# Case study: side-chain replacements in a minibinder for an S1 motif domain

The target was an S1 motif domain-containing protein from Actinomycetes, possibly only one domain of it. S1 domains are best known for binding RNA. The binder was an 88-residue minibinder.

Target sequence: MSTWDEFVAGHAVGDVVTARVEKVVPFGALLTVDAGFPGLLPGAGALEVGTHVPVRIAEFDADAQRMRFATA

Starting binder sequence: SNNKNMFMVEVISFKEKEDGKELKAVIKIMGLTIPVFVKLEGDKYIANFIVEGEVVTHEIPKDKGERFREALKTRKYIPLEELAELLN

Computed backbone of the complex, before any changes:
């Protein structure tokens, strides 16, 4: 498991990463990247919990060590 | 800590009709503002979420819909996980 700083140093907004679907709501999905940091993918109602899917990093929130994703 | 990484949904505004059968709210999460329009139709609530310009329609059983409405009406912040349980 890398630290948040190591993870962010290795990535940029626009990068496509693989993340595991943790939970789904009508307005999006909560996902976790392999490094253990969470993110929100808005509008992704068809995803299945427990699957790994490609997502694009749209924003880093360094204070909360989380991301906003977009469709890849 | 889970609290540091927890996603919170902020309730920006809430308004409901006098008969309690329709409501309008605005929620915010991760900088996204999401208008929500909910109406009671028979024994279920129909919720329309406007997510980045697209309408996402979701049906909520009446008992969970009542809890969803109450949460939007009375709380400023709702953990995303709690909303996920109410909306599934």
């Amino acid at each position: 498991m890398s630290t948040w700083d190591e993870f962010v140093a290795g990535h940029a907004v626009g990068d496509v990463v693989t993340a595991r679907v943790e939970k789904v709501v009508p307005f999006g999905a909560l996902l976790t990247v392999d490094a253990g940091f969470p993110g929100l993918l808005p509008g992704a109602g068809a995803l299945e919990v427990g699957t790994h899917v490609p997502v694009r990093i749209a924003e880093f929130d360094a204070d909360a060590q989380r991301m906003r994703f977009a469709t890849a | 800590s889970n609290n540091k990484n927890m996603f919170m949904v902020e309730v920006i505004s809430f308004k409901e009709k006098e008969d309690g059968k329709e409501l309008k709210a605005v929620i915010k999460i991760m900088g996204l503002t999401i208008p929500v329009f909910v109406k009671l139709e028979g024994d279920k609530y129909i919720a329309n979420f406007i997510v980045e310009g697209e309408v996402v329609t979701h049906e909520i059983p009446k008992d969970k819909g009542e809890r969803f409405r109450e949460a939007l009406k009375t709380r400023k912040y709702i953990p995303l996980e709690e909303l996920a349980e109410l909306l599934n």

Both the structures and the outcomes below are expectations from a structure prediction model, not measurements, and real binding may differ.

## The site

The starting binder covered a largely greasy surface on the target, formed by Val25, Pro26, Phe27, Leu30, Pro38, Leu40 and Pro42, with the basic residues Lys23, Arg66 and Arg68 at its margins. The binder met it with a loop and first strand (Asn5, Met6, Phe7), further strands (Ile27, Ile29, Leu32, Ile34, Phe49, Val51, Val56, His58) and a C-terminal helix (Leu80, Glu81, Leu87). Met30 sat in a loop over Leu40, Arg66, Met67 and Arg68.

Each mutant is compared with the parent sequence, the best design up to that point. A mutant became the new parent only if it was a better predicted binder.

## Isoleucine 29 to aspartate, valine 51 to serine

This mutant was a much poorer predicted binder than the parent sequence. In the parent, the binder's Ile29 lay on target Leu40, and Val51 touched Phe27 and Pro42. Asp29 instead formed a salt bridge with Arg66, while Ser51 kept Phe27 but lost Pro42. The hydrogen bond from the backbone of Met6 to Arg66 also disappeared. A likely reason is that two polar side chains had replaced greasy ones on a greasy surface, and one new salt bridge did not make up for it.

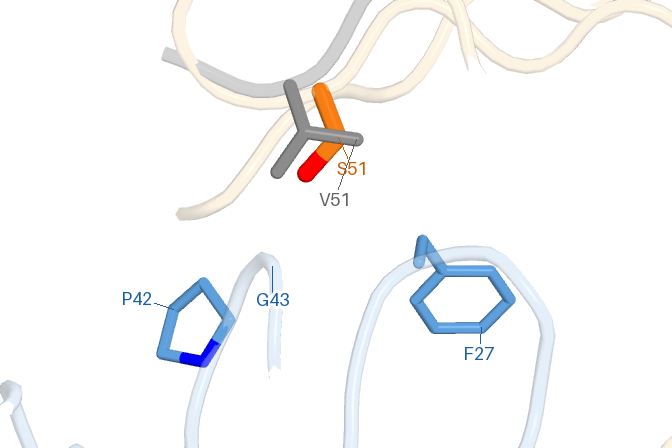
Close-up of valine 51 to serine, with the old side chain gray, the new one orange and target residues Phe27, Pro42 and Gly43 blue. In every panel, a dashed line is a polar contact in that particular model; the description keeps to bonds found in a majority of the models.

## Valine 51 to lysine, glutamate 81 to aspartate, asparagine 88 to valine

Again the mutant was a much poorer predicted binder. Lys51 stayed on target Pro42 but left Phe27. On the helix, Glu81 had rested against Lys23, and the shorter Asp81 hardly reached it. Val88 could not replace the hydrogen bond that the Asn88 side chain had made to the backbone of Val24. Contact was thus lost at all three positions, perhaps in part because a charged lysine is poorly matched to Phe27. The shares of the three replacements cannot be separated.

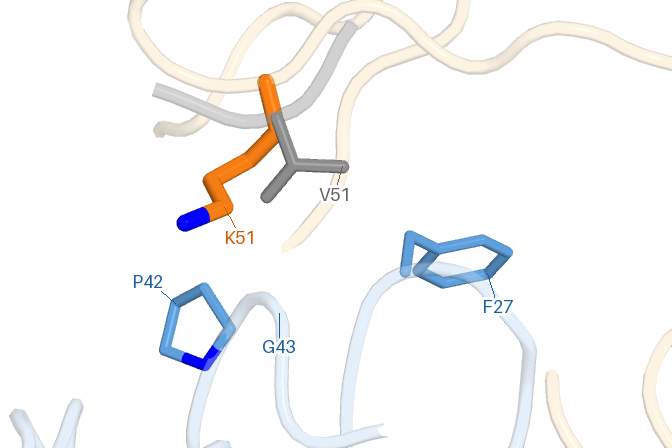
Close-up of valine 51 to lysine, with target residues Phe27, Pro42 and Gly43.

## Valine 56 to tyrosine, histidine 58 to phenylalanine, leucine 87 to methionine

The triple mutant was a poorer predicted binder than the parent sequence. Val56, on a strand, had touched target Pro26. Tyr56 moved to Gly43, packing there and hydrogen-bonding to its backbone. Phe58 and Met87 both stayed on Pro26, as His58 and Leu87 had. Elsewhere, the side chain of Asn88 lost its hydrogen bond to the backbone of Val24. Since other contacts were gained, the contacts do not clearly explain the result.

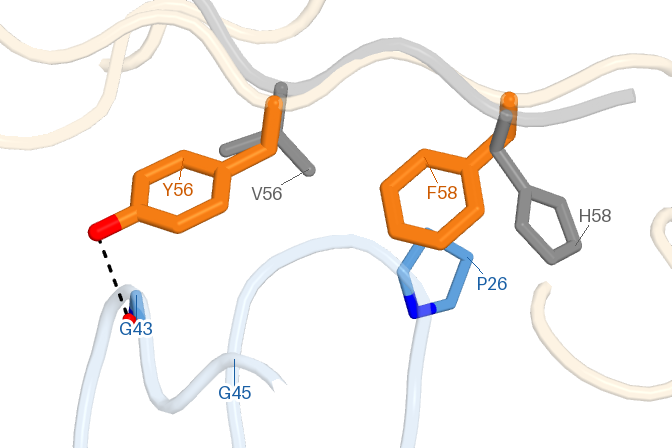
Close-up of valine 56 to tyrosine and histidine 58 to phenylalanine, with target residues Pro26, Gly43 and Gly45.

## Isoleucine 34 to leucine, glutamate 52 to phenylalanine

Here too the outcome was a poorer predicted binder. Leu34, on the third strand, still covered target Phe27, just as Ile34 had. In the loop, Glu52 had made only slight contact with Pro42, whereas Phe52 packed firmly against it. On paper the interface had gained a greasy contact and lost none, so the contacts leave the drop unexplained.

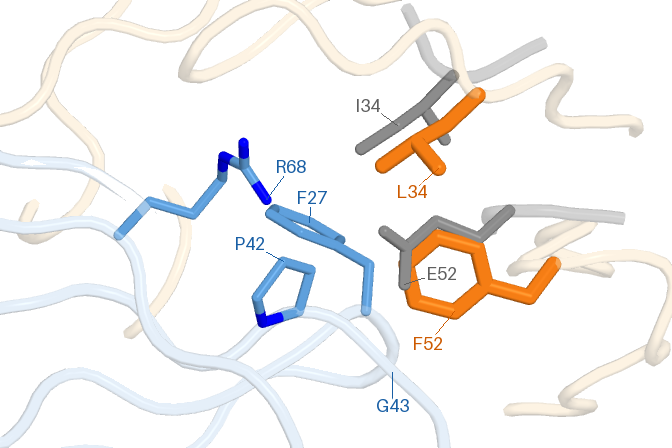
Close-up of isoleucine 34 to leucine and glutamate 52 to phenylalanine, with target residues Phe27, Pro42, Gly43 and Arg68.

## Isoleucine 29 to asparagine, glutamate 81 to aspartate

The parent sequence remained ahead, this mutant being a poorer predicted binder. Asn29 gave up target Leu40 and turned to Phe27. Asp81 this time formed a salt bridge with Lys23. Nearby, Phe7 lost Gly39 and Leu40, and Asn5 lost Pro38. Polar asparagine probably suited the greasy surface less well than isoleucine, although the accompanying change at position 81 keeps this uncertain.

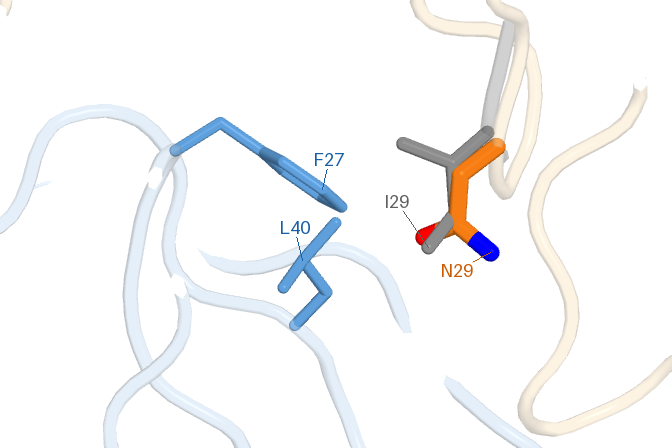
Close-up of isoleucine 29 to asparagine, with target residues Phe27 and Leu40.

## Leucine 32 to phenylalanine, phenylalanine 49 to alanine, valine 56 to proline

This combination made a much poorer predicted binder, and the binder shifted on the target. Leu32 had touched target Pro42; Phe32 lay instead against Glu59, Met67 and Arg68. Phe49 had covered Pro26 and Phe27, but the small Ala49 kept only Phe27. Pro56 moved from Pro26 to Gly43. The loss of aromatic surface at position 49 may have contributed, though the shift prevents a clean assignment.

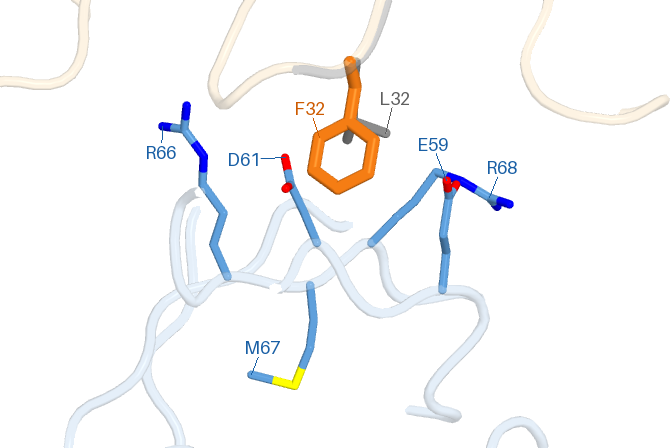
Close-up of leucine 32 to phenylalanine, the old binder laid onto the new pose, with target residues Glu59, Asp61, Arg66, Met67 and Arg68.

## Glutamate 52 to lysine, leucine 83 to valine, leucine 87 to arginine

The mutant was a poorer predicted binder. Lys52 placed a positive charge close to target Arg68, where Glu52 had been negative. On the helix, Val83 gained contact with Pro26 and Phe27, while Arg87 left Pro26 for Val24 and Val25. The hydrogen bond from the Asn88 side chain to the backbone of Val24 was lost. Repulsion between Lys52 and Arg68 is one plausible cause among the three changes.

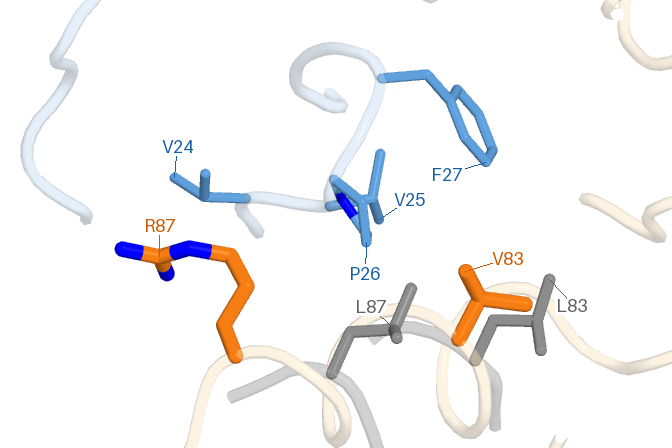
Close-up of leucine 83 to valine and leucine 87 to arginine, with target residues Val24, Val25, Pro26 and Phe27.

## Lysine 4 to glutamate, leucine 87 to phenylalanine

This double mutant was a better predicted binder, and both replacements were carried forward. Phe87 stayed on target Pro26, where Leu87 had been. Lys4 had only brushed Asp63, Ala64 and Gln65, and Glu4 made no lasting contact. Around them, the His58 side chain gained a hydrogen bond to the backbone of Pro26, Leu80 reached Leu30, and Ala84 reached Val25, while Val56 left Pro26. The larger aromatic ring may have covered the proline better, but the two replacements were not tested apart.

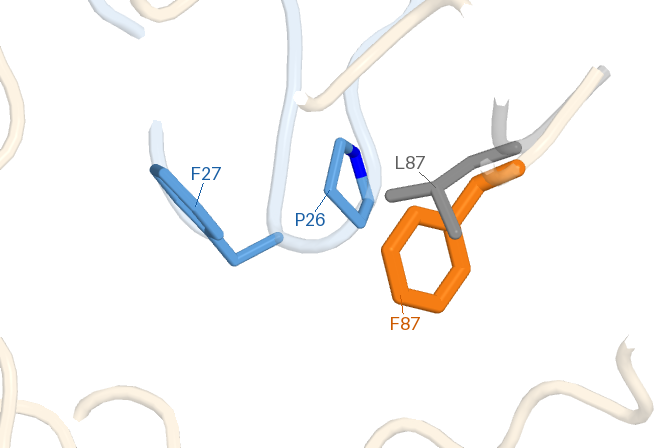
Close-up of leucine 87 to phenylalanine, with target residues Pro26 and Phe27.

## Phenylalanine 7 to methionine, glutamate 54 to aspartate, leucine 80 to glutamate, alanine 84 to histidine

Measured against the new parent sequence, this was a much poorer predicted binder. Phe7 had spread over target Leu30, Pro38, Gly39, Leu40 and Arg66, and Leu80 over Val25, Phe27 and Leu30. Ala84 had touched Val25, and Glu54 had grazed Ala44. The model could not place the mutant reliably, so its new contacts cannot be read. Putting the charge of Glu80 among greasy residues is a plausible contributor.

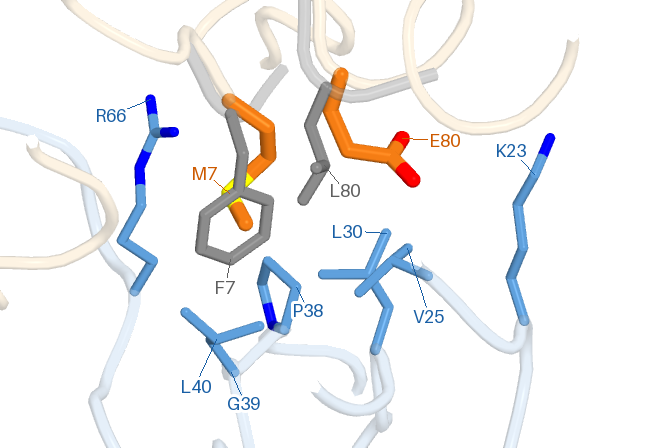
Close-up of phenylalanine 7 to methionine and leucine 80 to glutamate, the mutant laid onto the earlier design's pose, with target residues Lys23, Val25, Leu30, Pro38, Gly39, Leu40 and Arg66.

## Methionine 30 to glutamate, leucine 32 to valine, valine 36 to isoleucine

The triple mutant was a poorer predicted binder. Glu30 formed a salt bridge with target Arg66, but it also sat near the like-charged Asp61 and lost Met67 and Arg68. Val32 kept Pro42 and lost Arg68. Position 36 touched nothing before or after. The nearness of Glu30 to Asp61 may have offset some of the benefit of the salt bridge, but other contacts changed too.

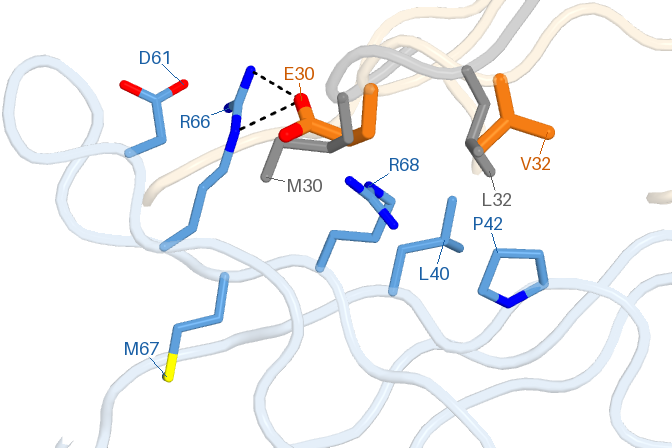
Close-up of methionine 30 to glutamate and leucine 32 to valine, with target residues Leu40, Pro42, Asp61, Arg66, Met67 and Arg68.

## Phenylalanine 7 to tyrosine, glutamate 52 to lysine, glutamate 54 to methionine

The result was a poorer predicted binder. Tyr7 kept most of Phe7's contacts and its side chain hydrogen-bonded to the backbone of target Gly39, but it lost Pro38. Lys52 lost the light contact that Glu52 had made with Pro42 and Arg68. Met54 gained Gly43. Swapping a negative charge for a positive one on this basic side of the target may have hurt, though the contacts do not settle the matter.

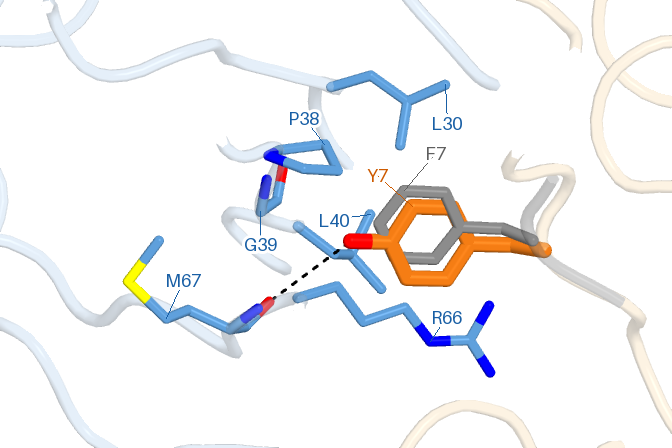
Close-up of phenylalanine 7 to tyrosine, with target residues Leu30, Pro38, Gly39, Leu40, Arg66 and Met67.

## Asparagine 3 to isoleucine, methionine 6 to leucine, leucine 32 to valine

This mutant was a much better predicted binder, and all three replacements entered the parent sequence. Asn3 had touched nothing, whereas Ile3 packed against target Glu22, Leu30 and Pro38. Leu6 added contact with Pro38 while its backbone kept the hydrogen bond to Arg66. Val32 held Arg68 but lost Pro42. Glu4, already in the parent, now formed a salt bridge with Lys23. The new greasy contacts of the loop are the likeliest reason, with individual shares unknown.

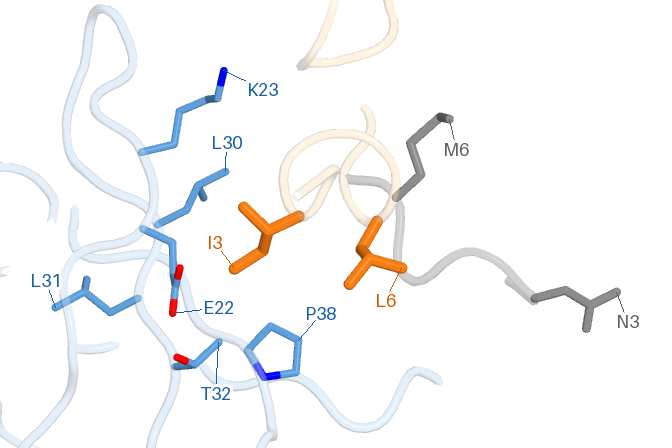
Close-up of asparagine 3 to isoleucine and methionine 6 to leucine, the old binder laid onto the new pose, with target residues Glu22, Lys23, Leu30, Leu31, Thr32 and Pro38.

## Methionine 8 to tryptophan, methionine 30 to glutamate

Compared with its parent sequence, the mutant was a much poorer predicted binder. Trp8, on the first strand, only grazed target Arg66, where Met8 had touched nothing. Glu30 again paired with Arg66 near Asp61, losing Met67 and the side of Arg68 while its backbone kept the hydrogen bond to Arg68. The bulk of tryptophan, with so little contact in return, may have been costly.

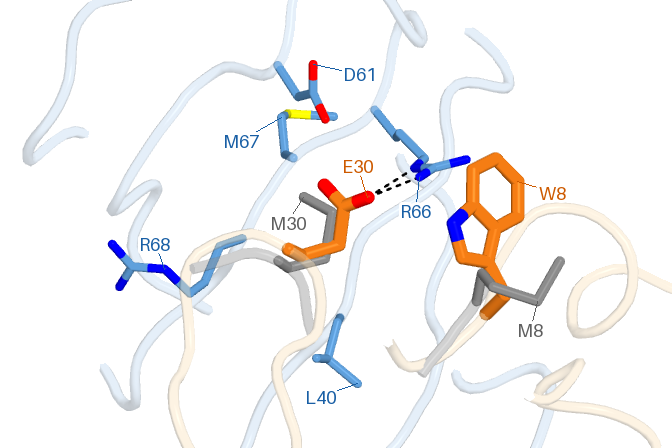
Close-up of methionine 8 to tryptophan and methionine 30 to glutamate, with target residues Leu40, Asp61, Arg66, Met67 and Arg68.

## Leucine 80 to valine, leucine 83 to serine

A much poorer predicted binder resulted from these two helix replacements. Val80 kept target Val25 and Leu30 but lost Phe27. Ser83, like Leu83, made only marginal contact with Pro26 and Phe27. The salt bridge between Glu4 and Lys23 vanished as well. Both new side chains were smaller, so a thinner greasy covering is a reasonable explanation.

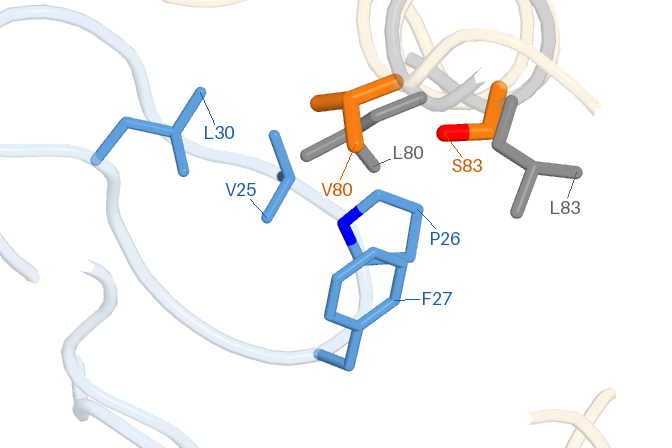
Close-up of leucine 80 to valine and leucine 83 to serine, with target residues Val25, Pro26, Phe27 and Leu30.

## Asparagine 5 to serine, aspartate 19 to glycine, methionine 30 to glutamate, arginine 75 to glutamine

The quadruple mutant was a better predicted binder, and all four replacements were retained. Only position 30 touched the target. Glu30 formed a salt bridge with Arg66, packed on Leu40, Asp61 and Arg66, and kept its backbone hydrogen bond to Arg68, despite the like charge of Asp61. The salt bridge may have helped, yet it had also been present in two poorer mutants, so the gain cannot be credited to Glu30 alone.

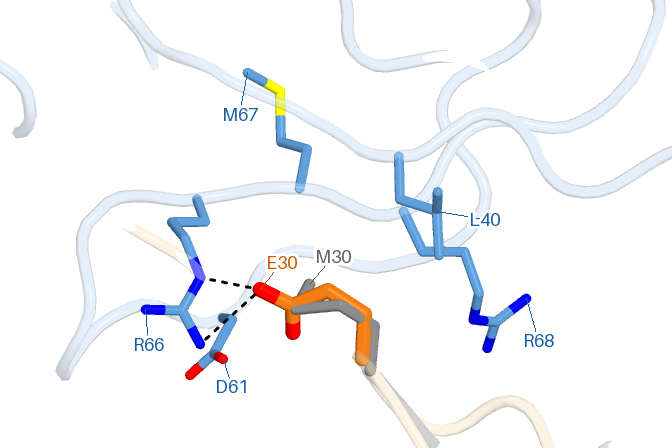
Close-up of methionine 30 to glutamate, with target residues Leu40, Asp61, Arg66, Met67 and Arg68.

## Glutamate 30 to aspartate, valine 51 to isoleucine, valine 56 to tyrosine

This was a much poorer predicted binder than the new parent sequence. Asp30 kept the salt bridge with target Arg66 but lost its packing and its backbone hydrogen bond to Arg68. Ile51 touched the same residues as Val51: Phe27, Pro42 and Gly43. Tyr56 exchanged Ala44 for Gly43, with a side-chain hydrogen bond to the glycine's backbone. Aspartate's shorter side chain may explain the lost packing at position 30.

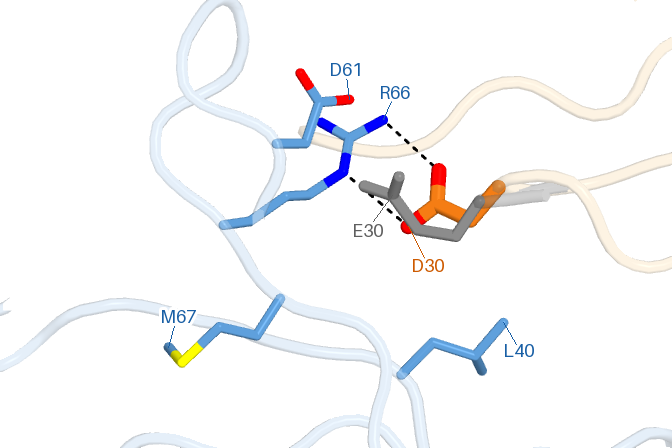
Close-up of glutamate 30 to aspartate, with target residues Leu40, Asp61, Arg66 and Met67.

## Phenylalanine 7 to lysine, isoleucine 27 to phenylalanine, valine 56 to isoleucine

The mutant was a much poorer predicted binder. Lys7 lost every contact that Phe7 had made with target Leu30, Pro38, Gly39 and Arg66. The binder's new Phe27 barely met the target's own Phe27, which Ile27 had covered. Ile56 moved from Ala44 to Phe27 and Gly43, and Ile3 lost Glu22 and Leu30. A charged lysine was probably ill suited to the greasy ground that Phe7 had occupied.

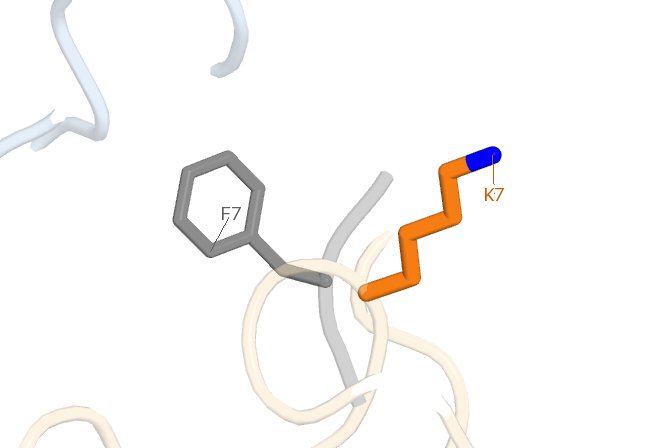
Close-up of phenylalanine 7 to lysine, the old binder laid onto the new pose, with no target residue close enough to be drawn.

## Phenylalanine 49 to histidine, valine 51 to isoleucine, phenylalanine 87 to methionine

This last mutant was a much poorer predicted binder. His49 kept target Phe27 but lost Pro26. Ile51 matched the contacts of Val51, and Met87 stayed on Pro26. Farther off, Ile29 lost Phe27 and Glu52 lost Pro42. Replacing two phenylalanines with a more polar ring and a flexible chain may have weakened the greasy covering, though the replacements were not separated.

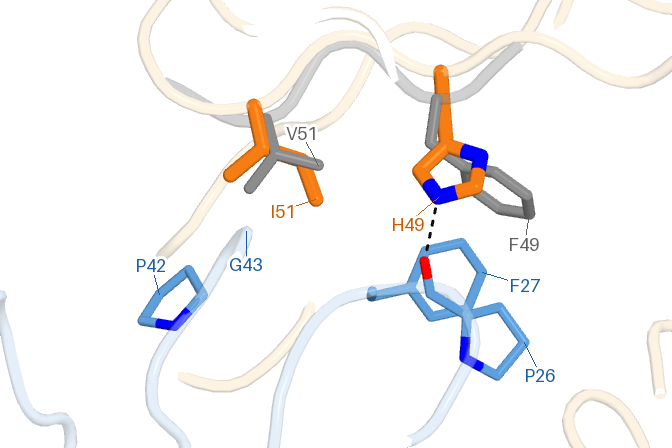
Close-up of phenylalanine 49 to histidine and valine 51 to isoleucine, with target residues Pro26, Phe27, Pro42 and Gly43.

## The final design

The best design overall was the parent sequence of the last three mutants, a much better predicted binder than the starting one. It carried Ile3, Glu4, Ser5, Leu6, Gly19, Glu30, Val32, Gln75 and Phe87.

Final binder sequence: SNIESLFMVEVISFKEKEGGKELKAVIKIEGVTIPVFVKLEGDKYIANFIVEGEVVTHEIPKDKGERFREALKTQKYIPLEELAELFN

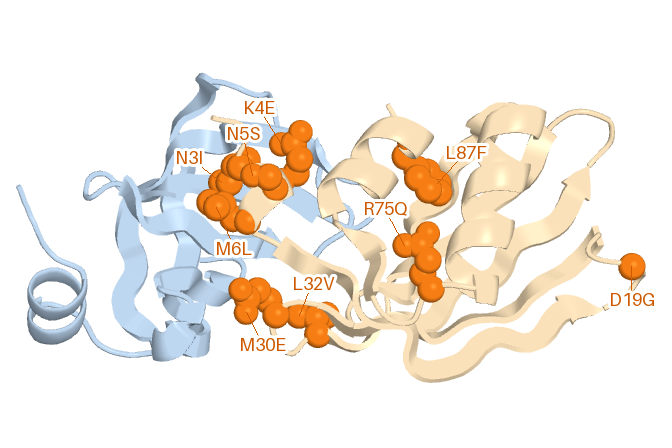
The whole final complex, with the target pale blue, the binder pale orange and the side chains that differ from the start shown as orange spheres.

## What this target wants from a binder

The predictions favor a broad greasy face. Phe7 covers target Leu30 and Pro38, Ile29 covers Phe27 and Leu40, Phe49 covers Pro26 and Phe27, Val51 covers Phe27 and Pro42, and Leu80 covers Val25, Phe27 and Leu30. Every replacement tried at these five positions came in a poorer mutant, whether polar, charged, smaller or, at Val51, merely larger. Most came with other changes, so the pattern is firmer than any single case.

The loop before the first strand favors greasy side chains at positions 3 and 6, where Ile3 and Leu6 meet Pro38. At position 87, phenylalanine on Pro26 appeared in a better mutant, while methionine and arginine appeared only in poorer ones. Position 32 is less clear: valine occurred in both a better and a poorer mutant.

Charge belongs at the margins. Glu4 can pair with Lys23, and Glu30 with Arg66, but Glu30 also lies near Asp61 and its record was mixed. Aspartate at position 30 kept the salt bridge without the packing, in a much poorer mutant. Lysine at position 52, on the side of Arg68, is best avoided, as are charged groups over the greasy center. A new contact or hydrogen bond is not enough by itself: tyrosine at positions 7 and 56 gained one each time, yet every mutant carrying it was a poorer predicted binder.